# Designing an antibody Fv against the DivIB POTRA domain

The target is the POTRA domain of cell division protein DivIB from Pediococcus pentosaceus.

Target sequence: SRVQKFSVSGNKRVSTAKILKNVSIKKNDVILTSIFKEGKFENNLLKKNTDIKDATVSISWSGKVKIKVKEN

Starting Fv, with heavy (HC) and light (LC) chains each numbered sequentially: VH: QVQLVQSGAEVKKPGASVKVSCKASGYTFTEYYINWMRQAPGQGLEWMGWIRPRRGETTYADKFQGRVTFTLDTSISTAYMELSRLRSDDTAVYYCARIDEDLGAFAYWGQGTLVTVSS VL: DVVMTQSPLSLPVTLGQPASISCRSSQSLQNSYGYIFLHWYLQKPGQSPQLLIYLVSNRASGVPDRFSGSGSGTDFTLKISRVEAEDVGVYYCMQNVESRYTFGQGTKLEIK

Every structure and outcome here reflects a computational prediction rather than a laboratory measurement.

## Design 1

Problem: Does predicted binding rise after HC G104A + LC Y101D?

Solution: No, it falls, so the starting design is still the current lead. HC G104 and LC Y101 both graze target F36, and the mutant cannot be placed reliably. Extra bulk or a charge beside that aromatic ring may be unwelcome, but the two effects cannot be separated.

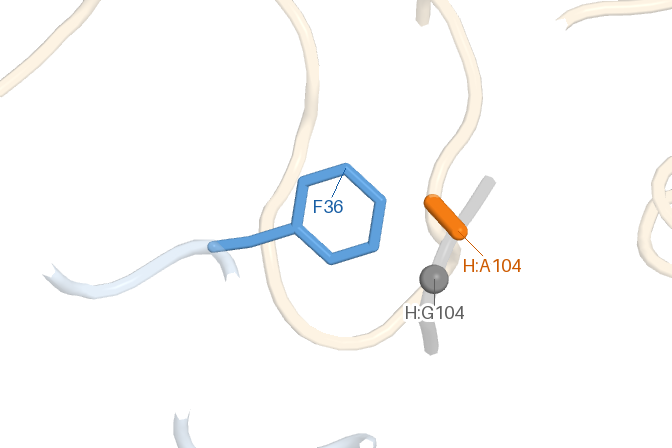
HC G104A beside target F36, with the old side chain gray, the new one orange and the target's residues blue. In every panel, a dashed line is a polar contact in that particular model; only those that persist from model to model count as bonds in the text.

## Design 2

Problem: What is the expected outcome of HC E31Q + HC D102N?

Solution: Predicted binding is impaired relative to the current lead. HC E31 rests against target G39 and K40 and hydrogen-bonds to target N43, while HC D102 brushes target T33. With both acids turned into amides, the binding geometry is uncertain. Losing negative charge near a lysine is one plausible cost.

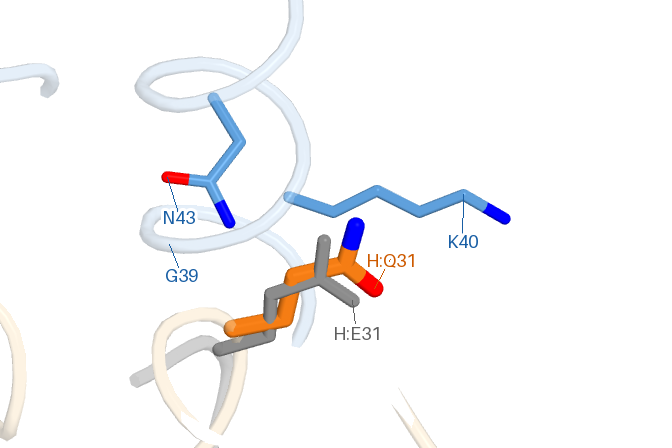
HC E31Q with target G39, K40 and N43.

## Design 3

Problem: Could you check whether HC L103N is modelled as a better binder than the current lead?

Solution: Yes, it is, and it becomes the lead. The leucine has no stable target contact, whereas the asparagine lightly touches target F36. Elsewhere, HC Y32 loses its hydrogen bond and packing with target K40, and HC Y33 its hydrogen bond to target E38. These contacts do not explain the gain.

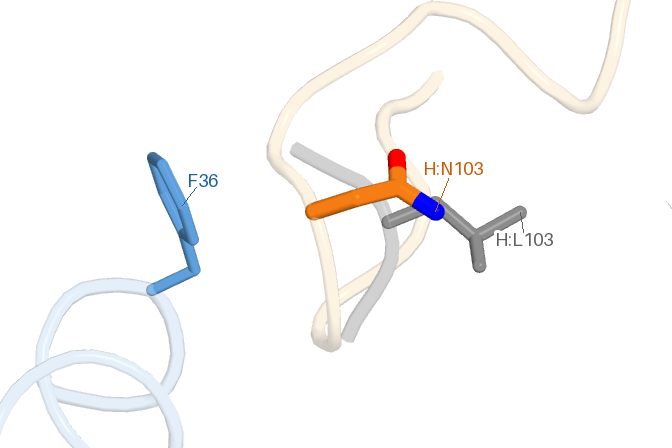
HC L103N near target F36, with the old binder laid onto the new pose.

## Design 4

Problem: Is HC R55N + LC F37Y predicted to be the better binder?

Solution: No, it is predicted to be far worse. In the current lead, HC R55 lies against target T56 and hydrogen-bonds to it, and LC F37 packs against target W61. The mutant has no dependable pose. Asparagine may fall short of the threonine, or the added hydroxyl may suit a nonpolar patch poorly.

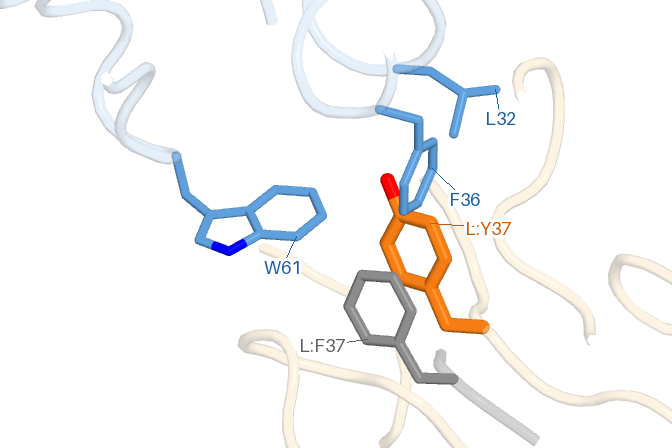
LC F37Y with target L32, F36 and W61.

## Design 5

Problem: Is HC G104N expected to bind less well than the current lead?

Solution: Yes, much weaker binding is predicted. The glycine just reaches target F36, and with asparagine no convincing complex emerges. Alanine here was also part of a losing design, which suggests that this position needs either glycine's small size or its backbone freedom.

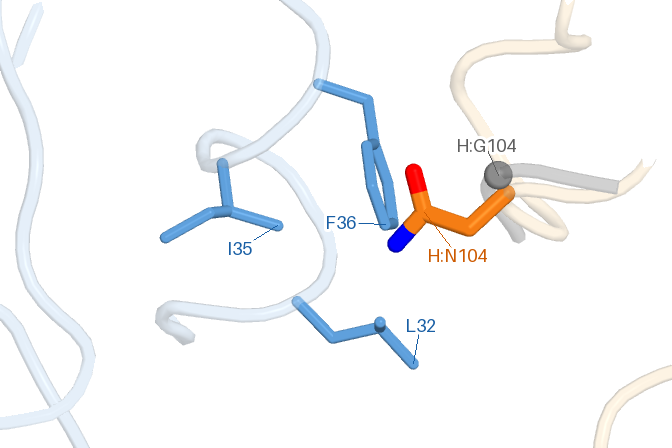
HC G104N laid onto the earlier design's pose, with target L32, I35 and F36.

## Design 6

Problem: Does computed binding rise after LC F37K?

Solution: No, it drops below that of the current lead. The phenylalanine sits against target W61, while the lysine mutant's placement is unresolved. A flexible, charged side chain is probably a poor substitute for a flat, nonpolar ring next to tryptophan.

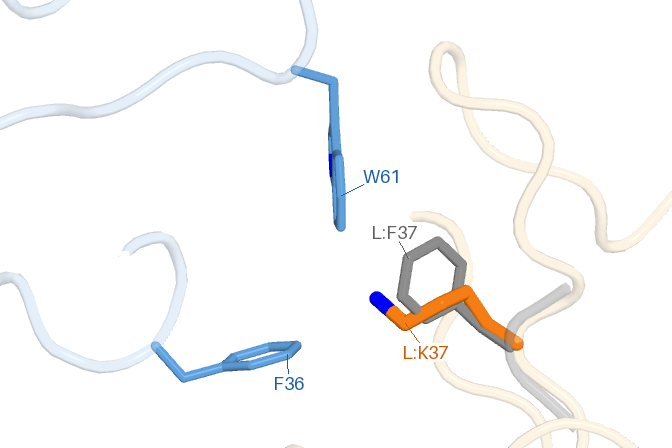
LC F37K laid onto the earlier design's pose, with target F36 and W61.

## Design 7

Problem: What should we expect from HC R55N + HC N103M + LC N31D?

Solution: Binding is expected to be much impaired. In the current lead, HC R55 hydrogen-bonds to target T56, HC N103 skims target F36, and LC N31 leans on target W61. The mutant's contacts cannot be assigned with confidence. Both designs containing HC R55N fare badly, casting suspicion on it, although neither isolates it.

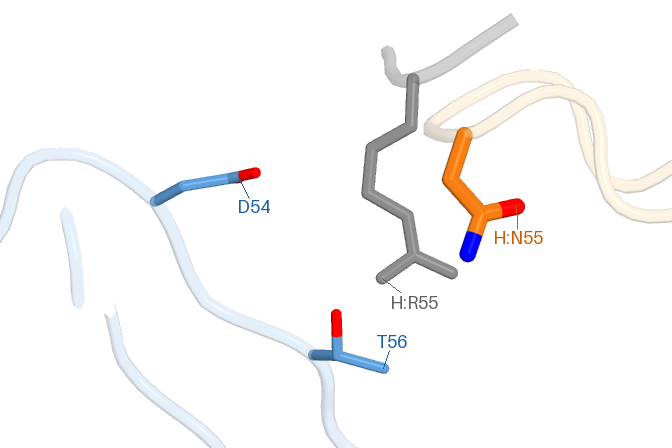
HC R55N with target D54 and T56.

## Design 8

Problem: Can you tell me whether HC E101D + LC N31D is predicted to bind better than the current lead?

Solution: No, it is modelled as a poorer binder. HC E101 packs against target K37 and forms a salt bridge with target K40, while LC N31 contacts target W61. Without a trustworthy pose for the mutant, we cannot tell whether the shorter acid or the new charge beside tryptophan is responsible.

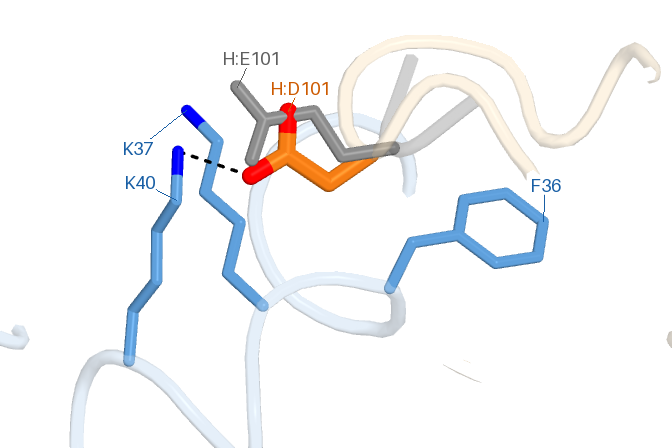
HC E101D with target F36, K37 and K40.

## Design 9

Problem: Is HC E101R predicted to improve on the current lead?

Solution: No, it is predicted to be worse. The glutamate lies along target K37 and pairs with target K40; the arginine mutant yields no well-defined complex. Reversing the charge presumably replaces attraction to these lysines with repulsion.

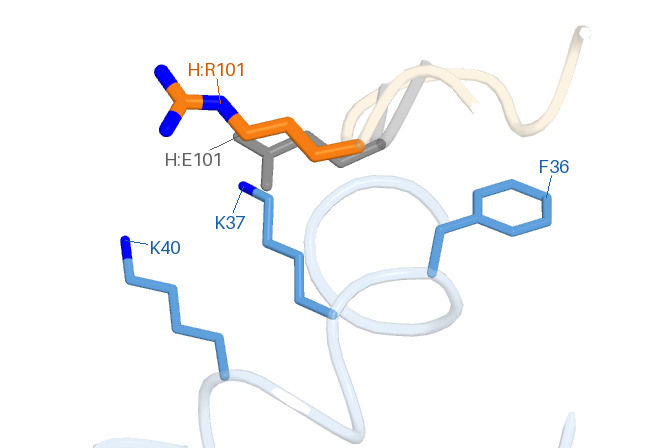
HC E101R with target F36, K37 and K40.

## Design 10

Problem: Is HC E31R expected to bind the target less well than the current lead does?

Solution: Yes, far weaker binding is predicted. The glutamate nestles against target G39 and K40 and hydrogen-bonds to target N43, but the arginine mutant cannot be positioned with any certainty. Together with the loss in the design containing HC E31Q, this suggests that an acid suits the neighborhood of target K40.

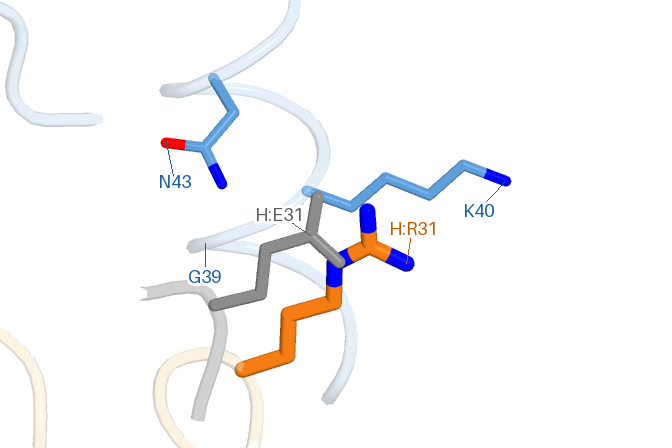
HC E31R with target G39, K40 and N43.

## Design 11

Problem: Does predicted binding rise after HC T30S + HC R52Y?

Solution: Yes, it rises, and both mutations join the current lead. HC T30 hydrogen-bonds to target N43, which the serine only brushes in this model. HC R52's salt bridge with target E42 gives way to a tyrosine hydrogen bond and packing, and HC R55 gains a hydrogen bond to the backbone of target A55. The ring may fit better while keeping a polar link, but neither mutation can take sole credit.

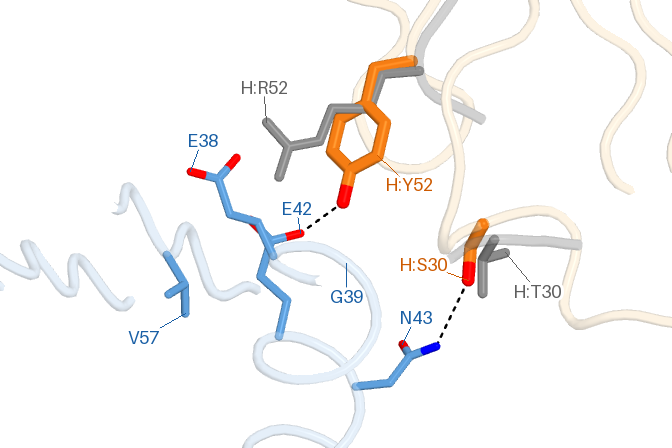
HC R52Y + HC T30S with target E38, G39, E42, N43 and V57.

## Design 12

Problem: How is LC N96Q expected to compare with the current lead?

Solution: Predicted binding is improved, and the mutation is carried forward. The asparagine makes marginal contact with target F36, while the glutamine, the same amide on a longer arm, has no persistent target contact here. The contacts leave this improvement unexplained.

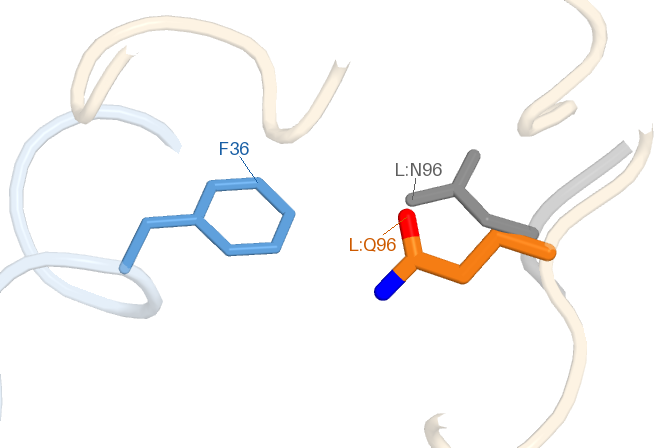
LC N96Q near target F36.

## Design 13

Problem: Would you check whether LC Y33L + LC Y35W is computed to be the better binder?

Solution: No, it is computed to be a much poorer one. LC Y33 packs against target W61 and S62, whereas leucine meets target S1 and W61. At LC position 35, tryptophan keeps the tyrosine's partners, target L32 and W61. Such modest contact changes do not account for so large a loss, though ring shape may matter.

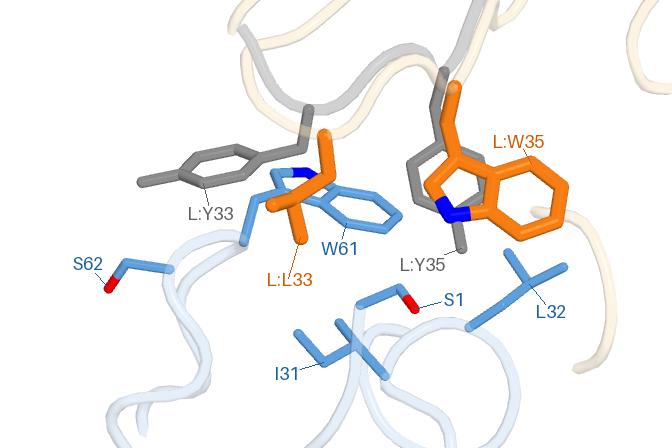
LC Y33L + LC Y35W with target S1, I31, L32, W61 and S62.

## Design 14

Problem: Is HC T28S + LC L55W predicted to bind better than the current lead?

Solution: No, it is predicted to bind worse. Either residue at HC position 28 merely grazes target N43. LC W55 keeps the leucine's contact with target L32 and adds target F36, but LC F37 stops packing against that phenylalanine, as does HC E101 against target K40. The bulky ring may win its contact at a neighbor's expense.

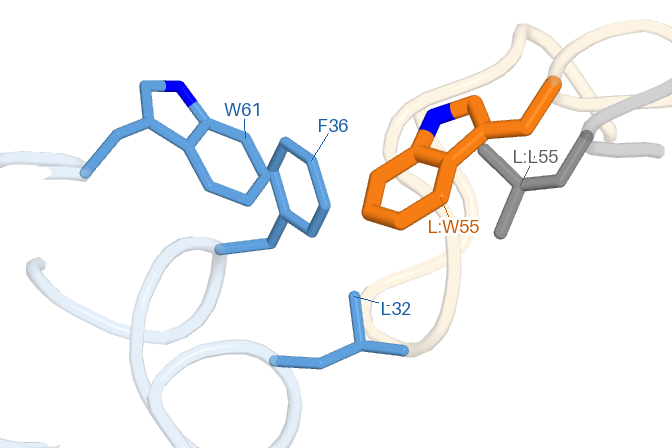
LC L55W with target L32, F36 and W61.

## Design 15

Problem: Is a loss of binding expected from HC Y32H + HC I99K + LC Y35D?

Solution: Yes, a large loss is predicted. HC H32 lacks the tyrosine's faint contacts with target F36 and K40. HC K99 scarcely reaches target F36, where isoleucine packed, and LC D35 keeps target W61 but loses target L32. Placing charges against this hydrophobic surface is a likely cause, though no single mutation can be blamed.

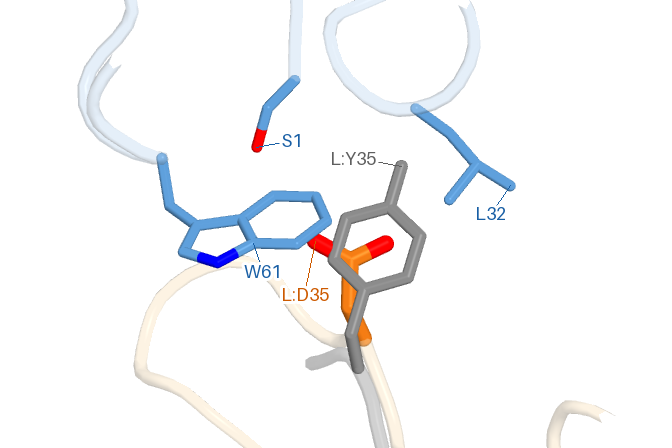
LC Y35D with target S1, L32 and W61.

## Design 16

Problem: Does modelled binding rise after HC S30Q + HC Y52H?

Solution: No, it falls sharply. HC S30 hydrogen-bonds to target N43 in the current lead, whereas glutamine only skims target G39 and K40. HC H52 keeps the hydrogen bond to target E42, yet the pose shifts. HC R54 trades its backbone partner, target G39, for target A55 and gains a salt bridge with target D54. HC R55 loses its bond to target A55, and HC E101 its packing against target K40. The new contacts apparently fail to compensate.

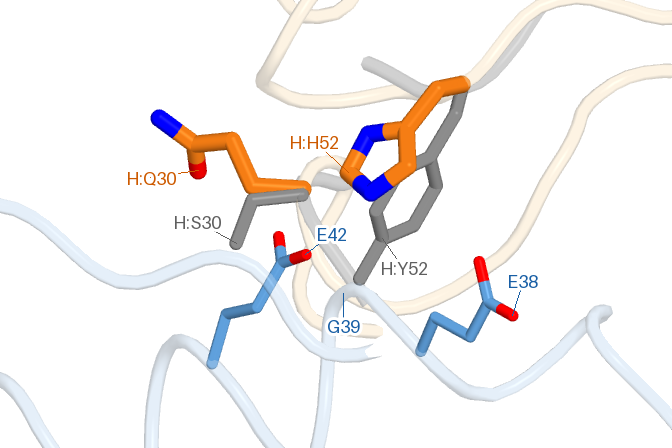
HC Y52H + HC S30Q with target E38, G39 and E42, the old binder laid onto the new pose.

## Design 17

Problem: What is the expected outcome of HC Y33N + HC E101D + HC D102T?

Solution: Binding is predicted to improve, and this becomes the current lead. Neither residue at HC position 33 holds a stable contact. HC D101 keeps the salt bridge with target K40, though not the packing there, and still lies against target K37. It adds a salt bridge and a backbone hydrogen bond to that lysine, plus packing against target F36. HC T102 gives up the aspartate's salt bridge with target K37, just brushing target L32, F36 and K37, and HC Y32 regains its hydrogen bond to target K40.

One short acid serving both lysines may be the advantage. However, HC E101D was also in the losing Design 8, so its companions seem to matter.

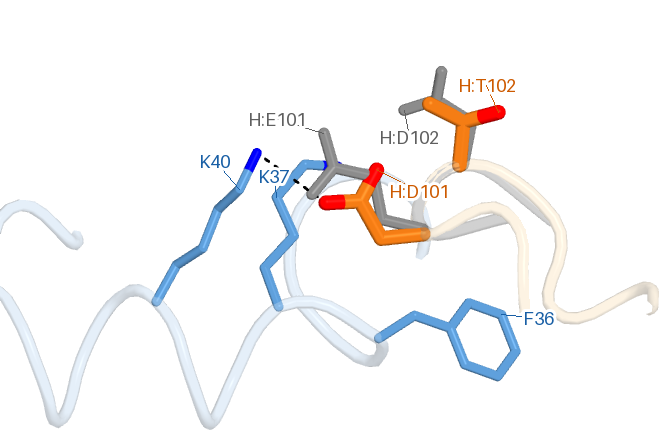
HC E101D + HC D102T with target F36, K37 and K40.

## Design 18

Problem: Can you help me decide whether LC N31Y is a better predicted binder than the current lead?

Solution: Yes, it is predicted to be better, and the mutation is kept. The asparagine lightly touches target W61, the tyrosine has no lasting target contact, and LC Y33 stops packing against target S62. Nothing in these contacts accounts for the gain.

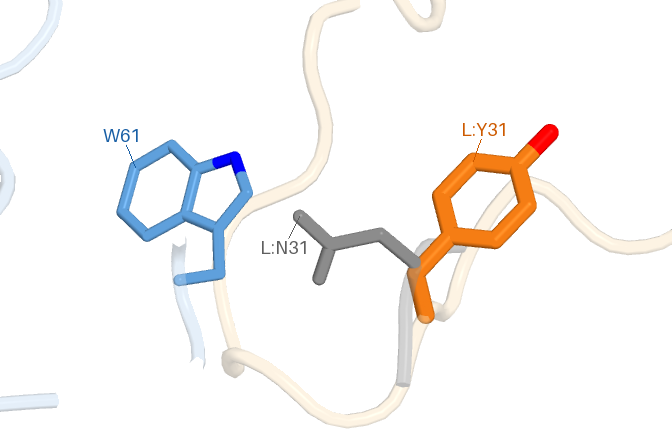
LC N31Y near target W61.

## The final design and what the target wants

The best design overall is Design 18, predicted to bind far better than the start and with a confidently modelled interface. It carries HC T30S + Y33N + R52Y + E101D + D102T + L103N and LC N31Y + N96Q.

Final sequence: VH: QVQLVQSGAEVKKPGASVKVSCKASGYTFSEYNINWMRQAPGQGLEWMGWIYPRRGETTYADKFQGRVTFTLDTSISTAYMELSRLRSDDTAVYYCARIDDTNGAFAYWGQGTLVTVSS VL: DVVMTQSPLSLPVTLGQPASISCRSSQSLQYSYGYIFLHWYLQKPGQSPQLLIYLVSNRASGVPDRFSGSGSGTDFTLKISRVEAEDVGVYYCMQQVESRYTFGQGTKLEIK

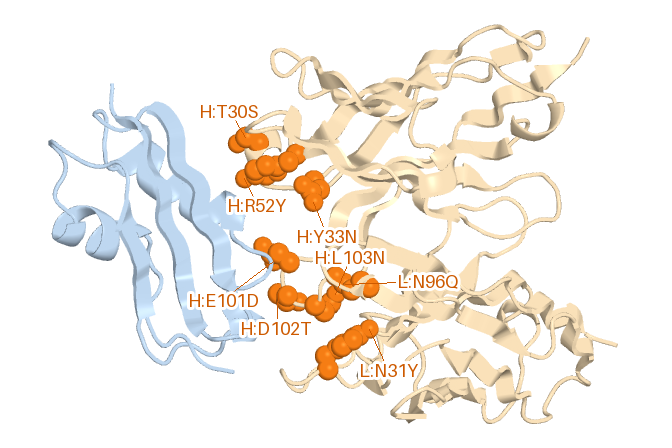
The whole final complex, with the target pale blue, the binder pale orange and side chains that differ from the start as orange spheres.

The predictions favor uncharged, largely aromatic packing over target L32, F36 and W61. LC Y33, Y35 and F37 gather around target W61, the latter two also covering target L32, while LC F37, LC Q96 and HC I99 meet target F36.

Near the target's lysines, they favor acids. HC D101 bridges target K37 and K40, and HC E31 lies against target K40 while bonding to target N43. HC Y32 adds a hydrogen bond to target K40.

Around target E42, they favor hydrogen-bond donors and positive charge, supplied by HC Y52, R54 and R55. The long arginines also reach further, HC R54 to target G39, N43 and L46, and HC R55 to target A55 and T56.

Single mutations argue against arginine at HC 31 or 101, lysine at LC 37 and a larger residue in place of HC G104. With less certainty, the combined mutations disfavor shortening HC R55, enlarging LC L55, replacing LC Y33 and Y35, or bringing charges onto the target's hydrophobic patch.